The starting design is an antibody Fv that sits across the strands and loops of a DUF2147 domain-containing protein from Rhodobacterales. All structures and binding outcomes here come from computation, and none has been measured.

Target sequence: MLALPVQADVVHGVWQTQPDDKGQIGHVRISDCGAALCGTIVRAYDKTGNEITTKNVGKQIVSKMTPTAGGAYEGRVLVPKFNRSLNGKMEVKGKRLKISGCLLGICNSRTWIRVN

Starting design: VH: EVKLQESGPGLVAPSQSLSITCTVSGFSLTSYSVNWVRQPPGKGLEWLGMIEYDGDTYYNSALKSRLSISKDNSKSQVFLKMNSLQTDDTARYYCARDAEEEDSGVMLYWGQGTSVTVSS VL: DIELTQSPASLAVSLGQRATISCRASKSLSDEFNTYLFWYQQKPGQPPKLLIYLASYRLSGVPDRFWGSGSGTDFTLNIHPVEEEDAATYYCQHTGSVPYTFGAGTKLEIK

In silico complex, binder last:
């Protein structure tokens, strides 16, 4: 007896971050965590594209993301550099994921690109 | 209206313990972090520590062994305890609410502070 | 711990002139989203008052003559034109990581 598959959330998958101040990028896996969505850094690369091991690999940097209107999500974003949690937003448009971090009403965004 | 009010002993002998109560109103301690900051007479501000909305505590590493911060959400009170006082612990002690829910580290609302003198 | 070095320790400025206060951090205070540097004003007998958040944003009610700038490790607070009521001590503070340390302060006097 075959069970019907559960439809996956369109935000699920692996996303490539924008480069940080050292030119490093990460791959972040977004998946379910209870009733919310979470994102964990699963791989990191240096500015020349070589895979590297850093203390940030394994860190959950997106958490508590729950749906809002229009296919967006609100929750928390962790900045690994400072271990700083911010009010976060994310929104999928095709192969792009807009990630926003907000503090004191000031929001700044980055765009992550789907890897798979 | 957000308010914070510190209440402390005023004068304390060396080697004794300091206990200060911060009574708050106009917000919930389950929503906002509260920081403790002290200022010796004529000197600058020193961050002592904080208690987060969820009860986690963080301390200035130089003072960590002597500090304890706790709260009672239902009484709207935050408590600072410092052991083994010395004369250089003489200062005005402030409590201050974080600017945002949870924790940003930015102190928007301050109490007037309470003066503590450590003297024999 | 992140250290903040303020300079000068004090300055005296004539009414209507510019006061410039420097804050230097031992580590960058910027990430991909924000710059975690804040300025406070403290007048004698009063608690500190937040003026500038995230390096360059004025809190509501703060006059336009106050403005902050900088990113990374080097920051300034400018006051122009200086008024009598600006006599105070100014502190920078970071929130990059605990402890949320303050600079040593800069005392502004009106001469």
């Amino acid at each position: 007896m075959l069970a019907l598959p559960v439809q996956a959330d369109v935000v699920h998958g692996v996303w490539q971050t924008q480069p940080d101040d050292k030119g490093q990028i990460g791959h972040v896996r977004i998946s379910d965590c209870g009733a919310a969505l979470c994102g964990t850094i699963v791989r990191a690369y240096d500015k020349t594209g070589n895979e590297i091991t850093t203390k940030n690999v394994g860190k959950q940097i997106v958490s508590k993301m729950t749906p809002t209107a229009g296919g967006a999500y609100e929750g928390r974003v962790l900045v690994p550099k400072f271990n700083r949690s911010l009010n976060g937003k994310m929104e999928v448009k095709g192969k792009r994921l807009k990630i926003s971090g907000c503090l004191l009403g000031i929001c700044n965004s980055r765009t992550w690109i789907r890897v798979n | 209206e957000v308010k914070l009010q510190e209440s402390g002993p005023g004068l304390v002998a060396p080697s004794q313990s300091l206990s200060i109560t911060c009574t708050v109103s106009g917000f919930s301690l389950t929503s906002y972090s509260v920081n403790w900051v002290r200022q010796p007479p004529g000197k600058g501000l020193e961050w002592l520590g904080m208690i987060e909305y969820d009860g986690d505590t963080y301390y200035n590493s130089a003072l960590k062994s002597r500090l304890s911060i706790s709260k009672d959400n239902s009484k709207s009170q935050v408590f600072l305890k410092m052991n083994s006082l010395q004369t250089d612990d003489t200062a005005r002690y402030y409590c201050a609410r974080d600017a945002e829910e949870e924790d940003s580290g930015v102190m928007l609302y301050w109490g007037q502070g309470t003066s503590v003198t450590v003297s024999s | 711990d992140i250290e903040l070095t303020q300079s000068p320790a004090s300055l005296a400025v004539s009414l209507g002139q510019r006061a410039t206060i420097s804050c230097r951090a031992s580590k960058s205070l910027s990430d991909e989203f924000n710059t975690y540097l804040f300025w406070y004003q403290q007048k004698p007998g009063q608690p500190p008052k937040l003026l500038i958040y995230l390096a360059s944003y004025r809190l509501s009610g703060v006059p336009d003559r106050f403005w902050g700038s900088g990113s990374g490790t080097d920051f300034t607070l400018n006051i122009h034109p200086v008024e009598e009521e600006d006599a105070a001590t100014y502190y920078c503070q970071h929130t990059g990581s605990v402890p949320y340390t303050f600079g040593a302060g800069t005392k502004l006097e009106i001469k």

Numbering runs sequentially along each chain. Binder residues are marked heavy or light, and unmarked residues belong to the target.

In CDR-L1, light F33 lies against a largely hydrophobic patch that includes V79, L86, I99 and G101, while light Y36 meets F82, R84 and L103. Light Y53, light L54 and light Y57 together cover a ridge formed by L103, L104 and I106. CDR-H3 also reaches that ridge, hydrogen bonds to R84 through its backbone, and supplies a salt bridge from heavy E102 to R76.

## Step 1: light Y36E

For light Y36E, the predicted verdict is a large loss of binding. The tyrosine rests against F82, R84 and L103, whereas the glutamate version cannot be placed reliably on the target. An acid might look like a partner for R84, but it probably cannot replace a ring that also covers two hydrophobic neighbors. The start remains the running best.

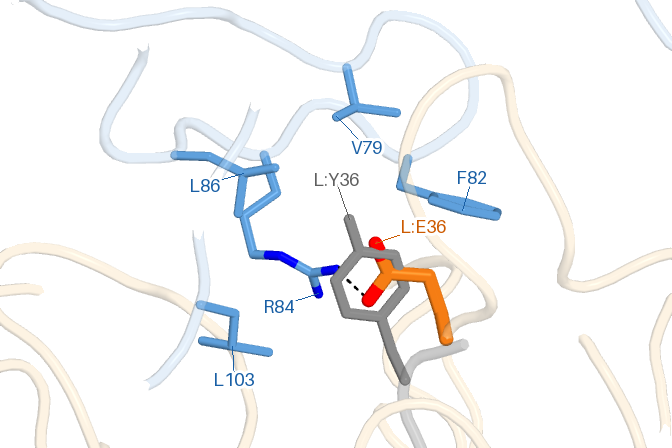
Light Y36E, with the old side chain gray, the new one orange, and target V79, F82, R84, L86 and L103 blue. The close-ups each come from a single predicted structure, whose polar contacts are dashed; the description keeps to bonds found in a majority of the models.

## Step 2: heavy E101Y

If you make heavy E101Y, predicted binding goes down. Neither residue keeps a steady contact with the target from this CDR-H3 position, although elsewhere light F33 stops packing against N108. The local contacts don't explain the loss, and the replacement is dropped.

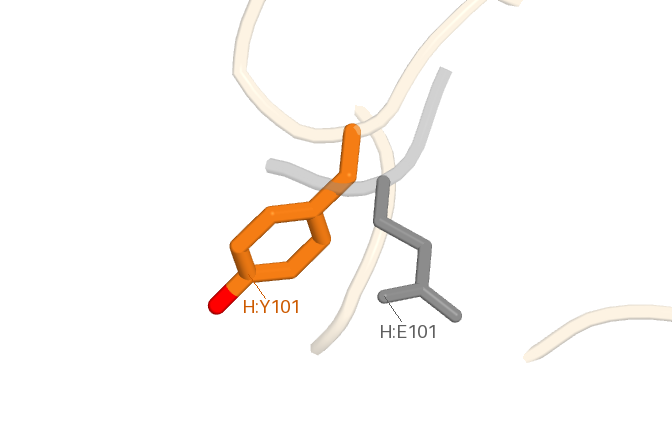
Heavy E101Y, with no target residue near enough to be drawn.

## Step 3: light S28F + light D31M + light F33L

The predicted outcome of light S28F + light D31M + light F33L is a large loss of binding. Beforehand, light S28 grazes K81 and F82, light D31 leans on V79 and F82, and light F33 fills the hydrophobic patch. Afterward, no convincing binding arrangement emerges. Losing the ring is a plausible cause, but these CDR-L1 replacements can't be judged separately. None is kept.

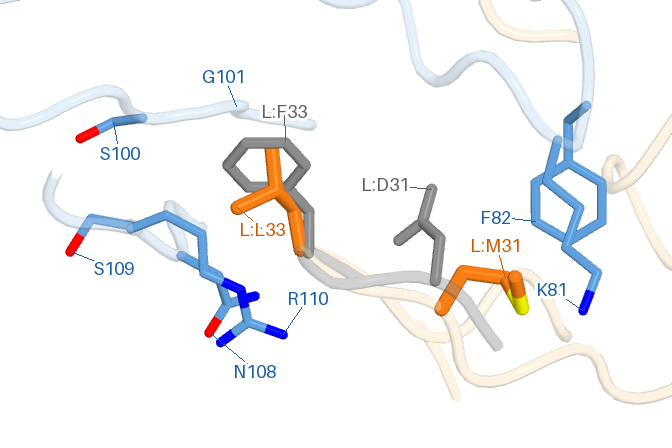
Light F33L and light D31M beside target K81, F82, S100, G101, N108, S109 and R110.

## Step 4: heavy S104I + light L29V + light L54G

Heavy S104I + light L29V + light L54G is worth a look, because it improves predicted binding. Heavy S104 has a backbone hydrogen bond to R84, and the isoleucine instead packs against L103. Light V29 only brushes F82, as the leucine does. In CDR-L2, light L54G gives up packing against L103 and I106, leaving a faint touch on L103.

The neighbors adjust too. Packing appears between heavy E102 and R76, light F33 and S109, and light N34 and L103. It disappears between heavy E100 and L103 and between heavy V106 and L104, and light N34 loses its hydrogen bond to N108. A better fit around L103 may explain the gain, though no single replacement can take the credit. All three enter the running best.

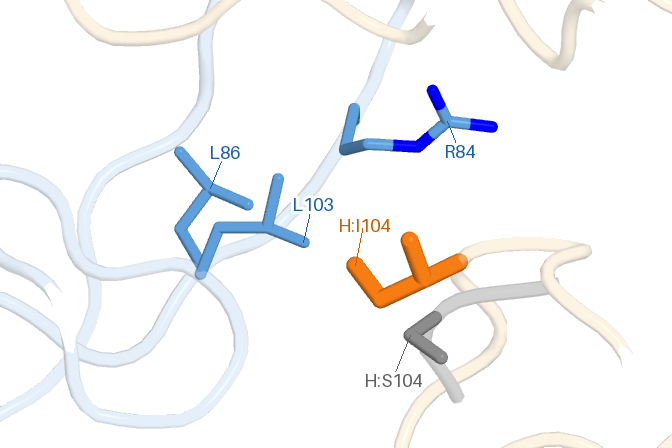
Heavy S104I beside target R84, L86 and L103.

## Step 5: light Y53R

The computed effect of light Y53R on binding is strongly unfavorable. This framework tyrosine lies against L104 and I106, and with arginine there is no dependable placement of the Fv. The likely problem is a charged group pressed onto side chains that offer it no polar partner. Tyrosine stays.

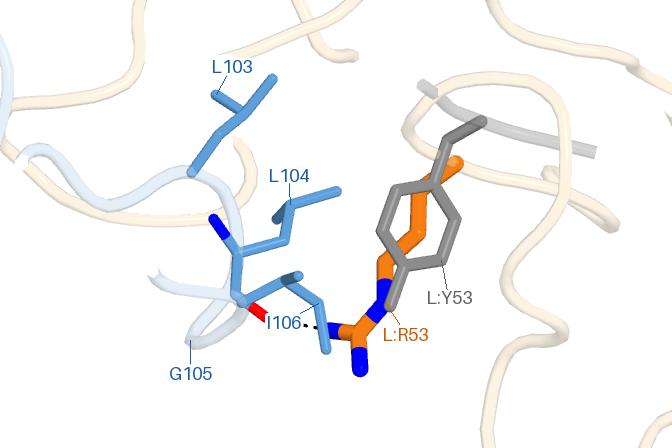
Light Y53R beside target L103, L104, G105 and I106.

## Step 6: light N34D

For light N34D, the predicted verdict is a loss of binding. Both residues pack against L103, so the contacts alone give no reason. Their shapes are nearly identical, which suggests that a negative charge is costly in these hydrophobic surroundings. The running best is unchanged.

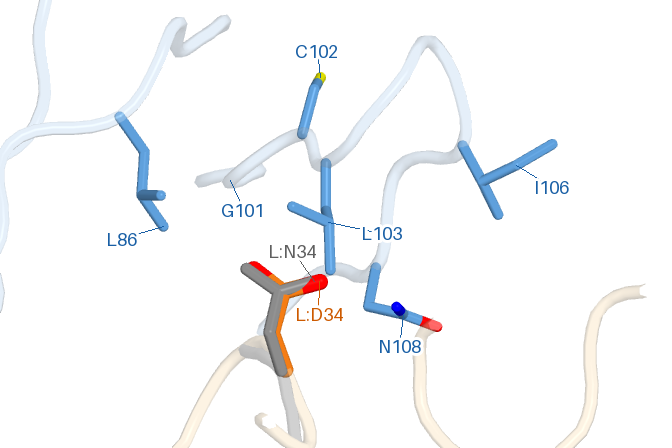
Light N34D among target L86, G101, C102, L103, I106 and N108.

## Step 7: heavy E100W + light F33L + light Y53W

If you make heavy E100W + light F33L + light Y53W, binding is expected to go down. Both tryptophans add packing against L103, and light D31 picks up K81, but heavy E100W removes a hydrogen bond to the L104 backbone. Light F33L keeps V79, S109 and its backbone hydrogen bond to N108 while letting go of L86, I99, S100 and G101.

Extra bulk on the ridge may fail to repay the lost bond and the emptier patch, although the individual effects aren't isolated. The set is discarded.

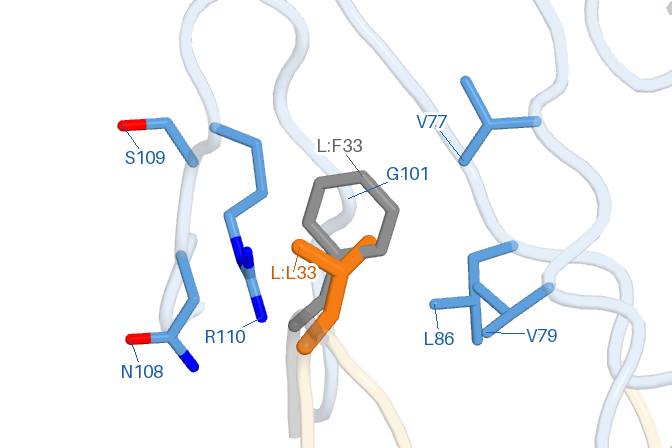
Light F33L among target V77, V79, L86, G101, N108, S109 and R110.

## Step 8: heavy A99F

The modelled outcome of heavy A99F is a loss of binding. Alanine already touches L104, and phenylalanine finds no additional partner. Elsewhere, light Y36 gains packing against L103 and light G96 gains a backbone hydrogen bond to R84, so added contacts need not mean a better design. The ring may crowd CDR-H3, though the contacts don't show that. Alanine is retained.

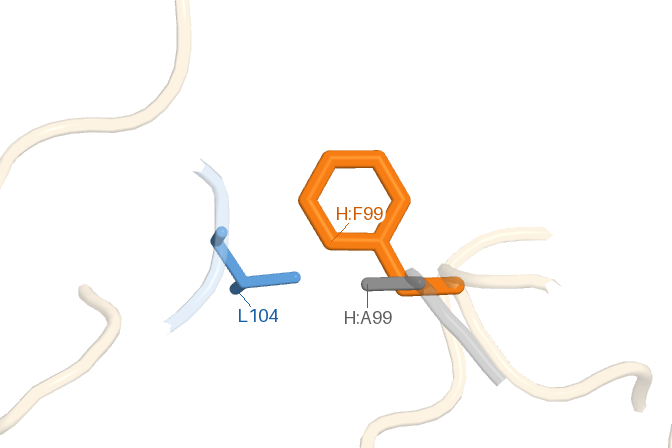
Heavy A99F beside target L104.

## Step 9: light G96D

Light G96D is worth a look, because it severely impairs predicted binding. This CDR-L3 glycine just skims F82 and R84, and the aspartate version has no well-defined position on the target. The loop may need glycine's small size or backbone freedom more than it needs an acid near R84. The replacement is dropped.

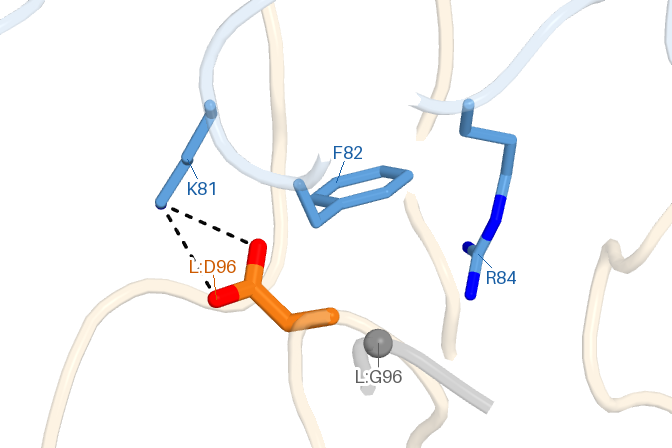
Light G96D beside target K81, F82 and R84.

## Step 10: light Y53V

The computed effect of light Y53V on binding is essentially null. Valine keeps the contacts with L104 and I106 and adds L103. Light F38 also reaches L103, while light F33 loses L86. Taken with the arginine result, this suggests that hydrophobic character matters more here than an aromatic ring. With no clear gain, the running best keeps tyrosine.

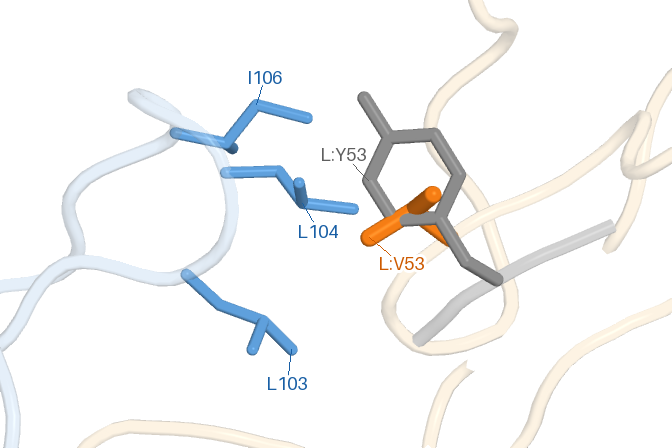
Light Y53V beside target L103, L104 and I106.

## Step 11: light S30W

For light S30W, the predicted verdict is a loss of binding. The backbone hydrogen bond to K81 survives and the indole reaches D21, but light F33 loses its packing against S109. A bulky group here may nudge CDR-L1 out of position for little return. It isn't carried forward.

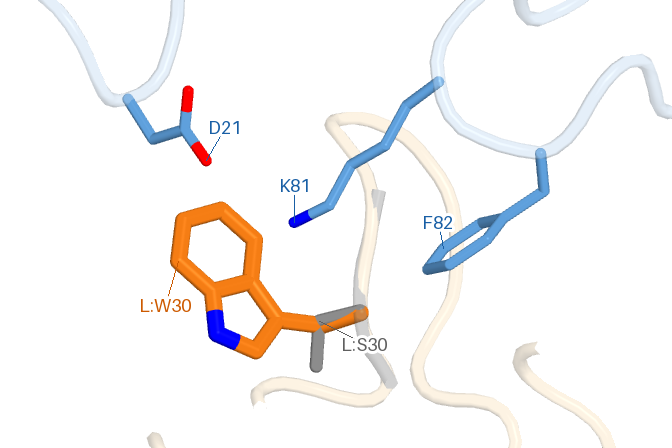
Light S30W beside target D21, K81 and F82.

## Step 12: light S30D

If you make light S30D, predicted binding goes up. Aspartate makes the same backbone hydrogen bond to K81 as serine. Elsewhere, light F38 gains packing against L103, and heavy E102 loses its packing against R76.

A short acid may suit the positive charge around K81 without tryptophan's bulk. No salt bridge to K81 appears, so that remains an inference. This design becomes the running best.

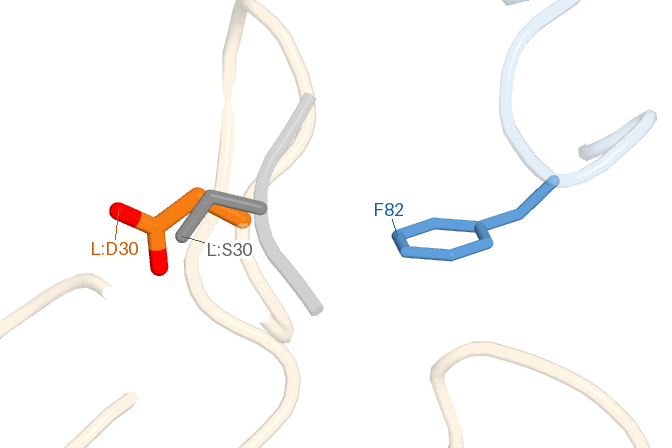
Light S30D beside target F82.

## Step 13: light D30E + light Y57F + light G96N

The predicted outcome of light D30E + light Y57F + light G96N is a large loss of binding. Light D30E loses the backbone hydrogen bond to K81 and scarcely reaches F82. Light Y57F preserves the contact with I106, and light G96N turns a glancing approach to F82 and R84 into a backbone hydrogen bond to R84.

Meanwhile, heavy D103 loses its own backbone bond to R84, and light Y36 comes off F82. The damage seems centered on K81, F82 and R84, but it can't be assigned to one replacement. All three are dropped.

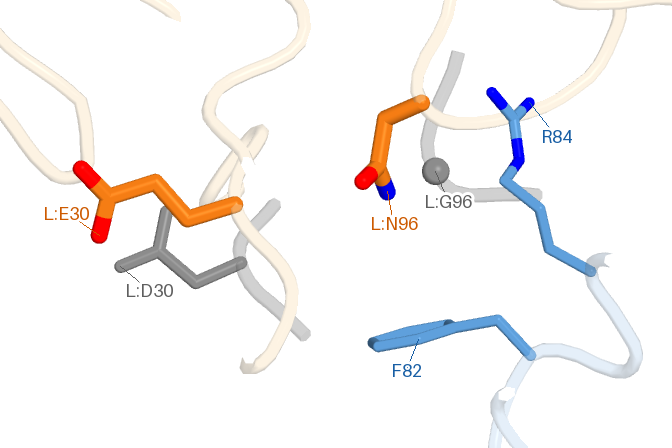
Light G96N and light D30E beside target F82 and R84.

## Step 14: heavy A99Y

Heavy A99Y is worth a look, because it weakens predicted binding. Tyrosine contacts only L104, just as alanine does, and light F38 loses L103. Both aromatic residues tried here fare worse, which suggests limited room. Alanine stays.

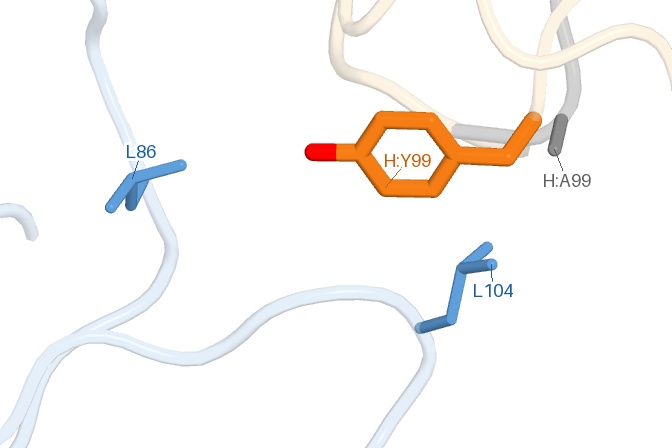
Heavy A99Y beside target L86 and L104.

## Step 15: light N34F

The computed effect of light N34F on binding is favorable. Where asparagine packs only against L103, phenylalanine also reaches L86, G101, C102, I106 and N108. Heavy E100 regains L103 and light F33 packs against N108, although light F38 loses L103.

The ring appears to fill a hydrophobic space between the patch and the ridge, which would also account for aspartate doing poorly here. The replacement joins the running best.

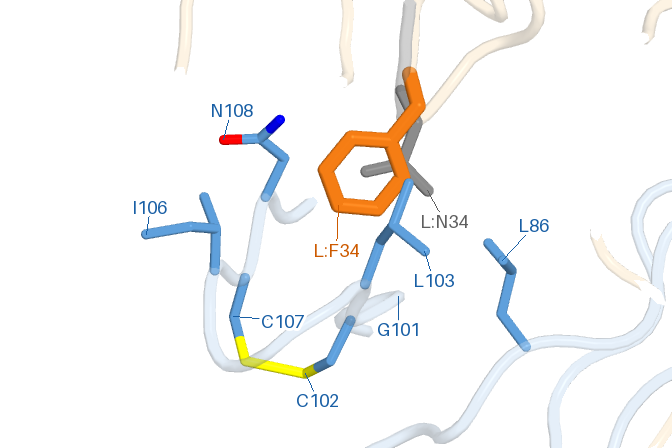
Light N34F among target L86, G101, C102, L103, I106, C107 and N108.

## The final design and what the target favors

The best design overall carries heavy S104I + light L29V + light S30D + light N34F + light L54G. It is predicted to bind far better than the start, and its interface is modelled with confidence.

Final design: VH: EVKLQESGPGLVAPSQSLSITCTVSGFSLTSYSVNWVRQPPGKGLEWLGMIEYDGDTYYNSALKSRLSISKDNSKSQVFLKMNSLQTDDTARYYCARDAEEEDIGVMLYWGQGTSVTVSS VL: DIELTQSPASLAVSLGQRATISCRASKSVDDEFFTYLFWYQQKPGQPPKLLIYGASYRLSGVPDRFWGSGSGTDFTLNIHPVEEEDAATYYCQHTGSVPYTFGAGTKLEIK

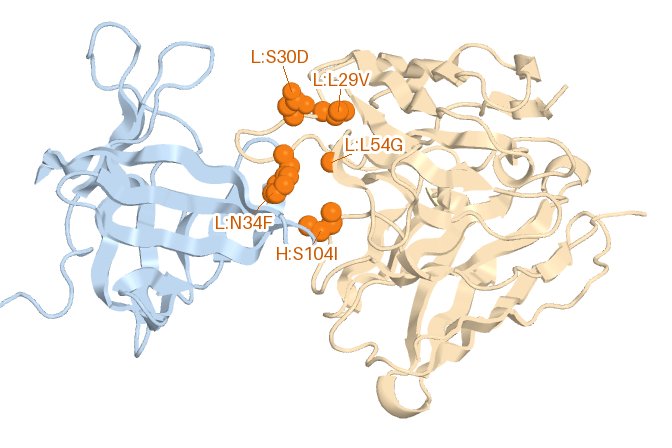
The whole final complex, with the target pale blue, the binder pale orange, and side chains that differ from the start as orange spheres.

The predictions favor an aromatic CDR-L1, with light F33 on the patch around V79, L86 and I99, light F34 spanning L86 to I106, and light Y36 against F82 and R84. Along the ridge of L103, L104 and I106, they favor hydrophobic cover, supplied here by heavy I104, light Y57, the small heavy A99, and tyrosine or valine at light 53.

Polar contacts complete the modelled interface. Light D30, a short acid, holds K81 by a backbone hydrogen bond, heavy E102 pairs with R76 and bonds to S85, and heavy E100 bonds to N87 and the L104 backbone. R84 has backbone hydrogen bonds with heavy D103, light T95 and, in the final complex, heavy I104.

The predictions argue against acids at light 34 and light 36, arginine at light 53, and large rings at heavy 99 or light 30. They also favor keeping glycine at light 96 and glutamate at heavy 101. Shrinking light F33 looks risky, although that evidence comes only from combined replacements.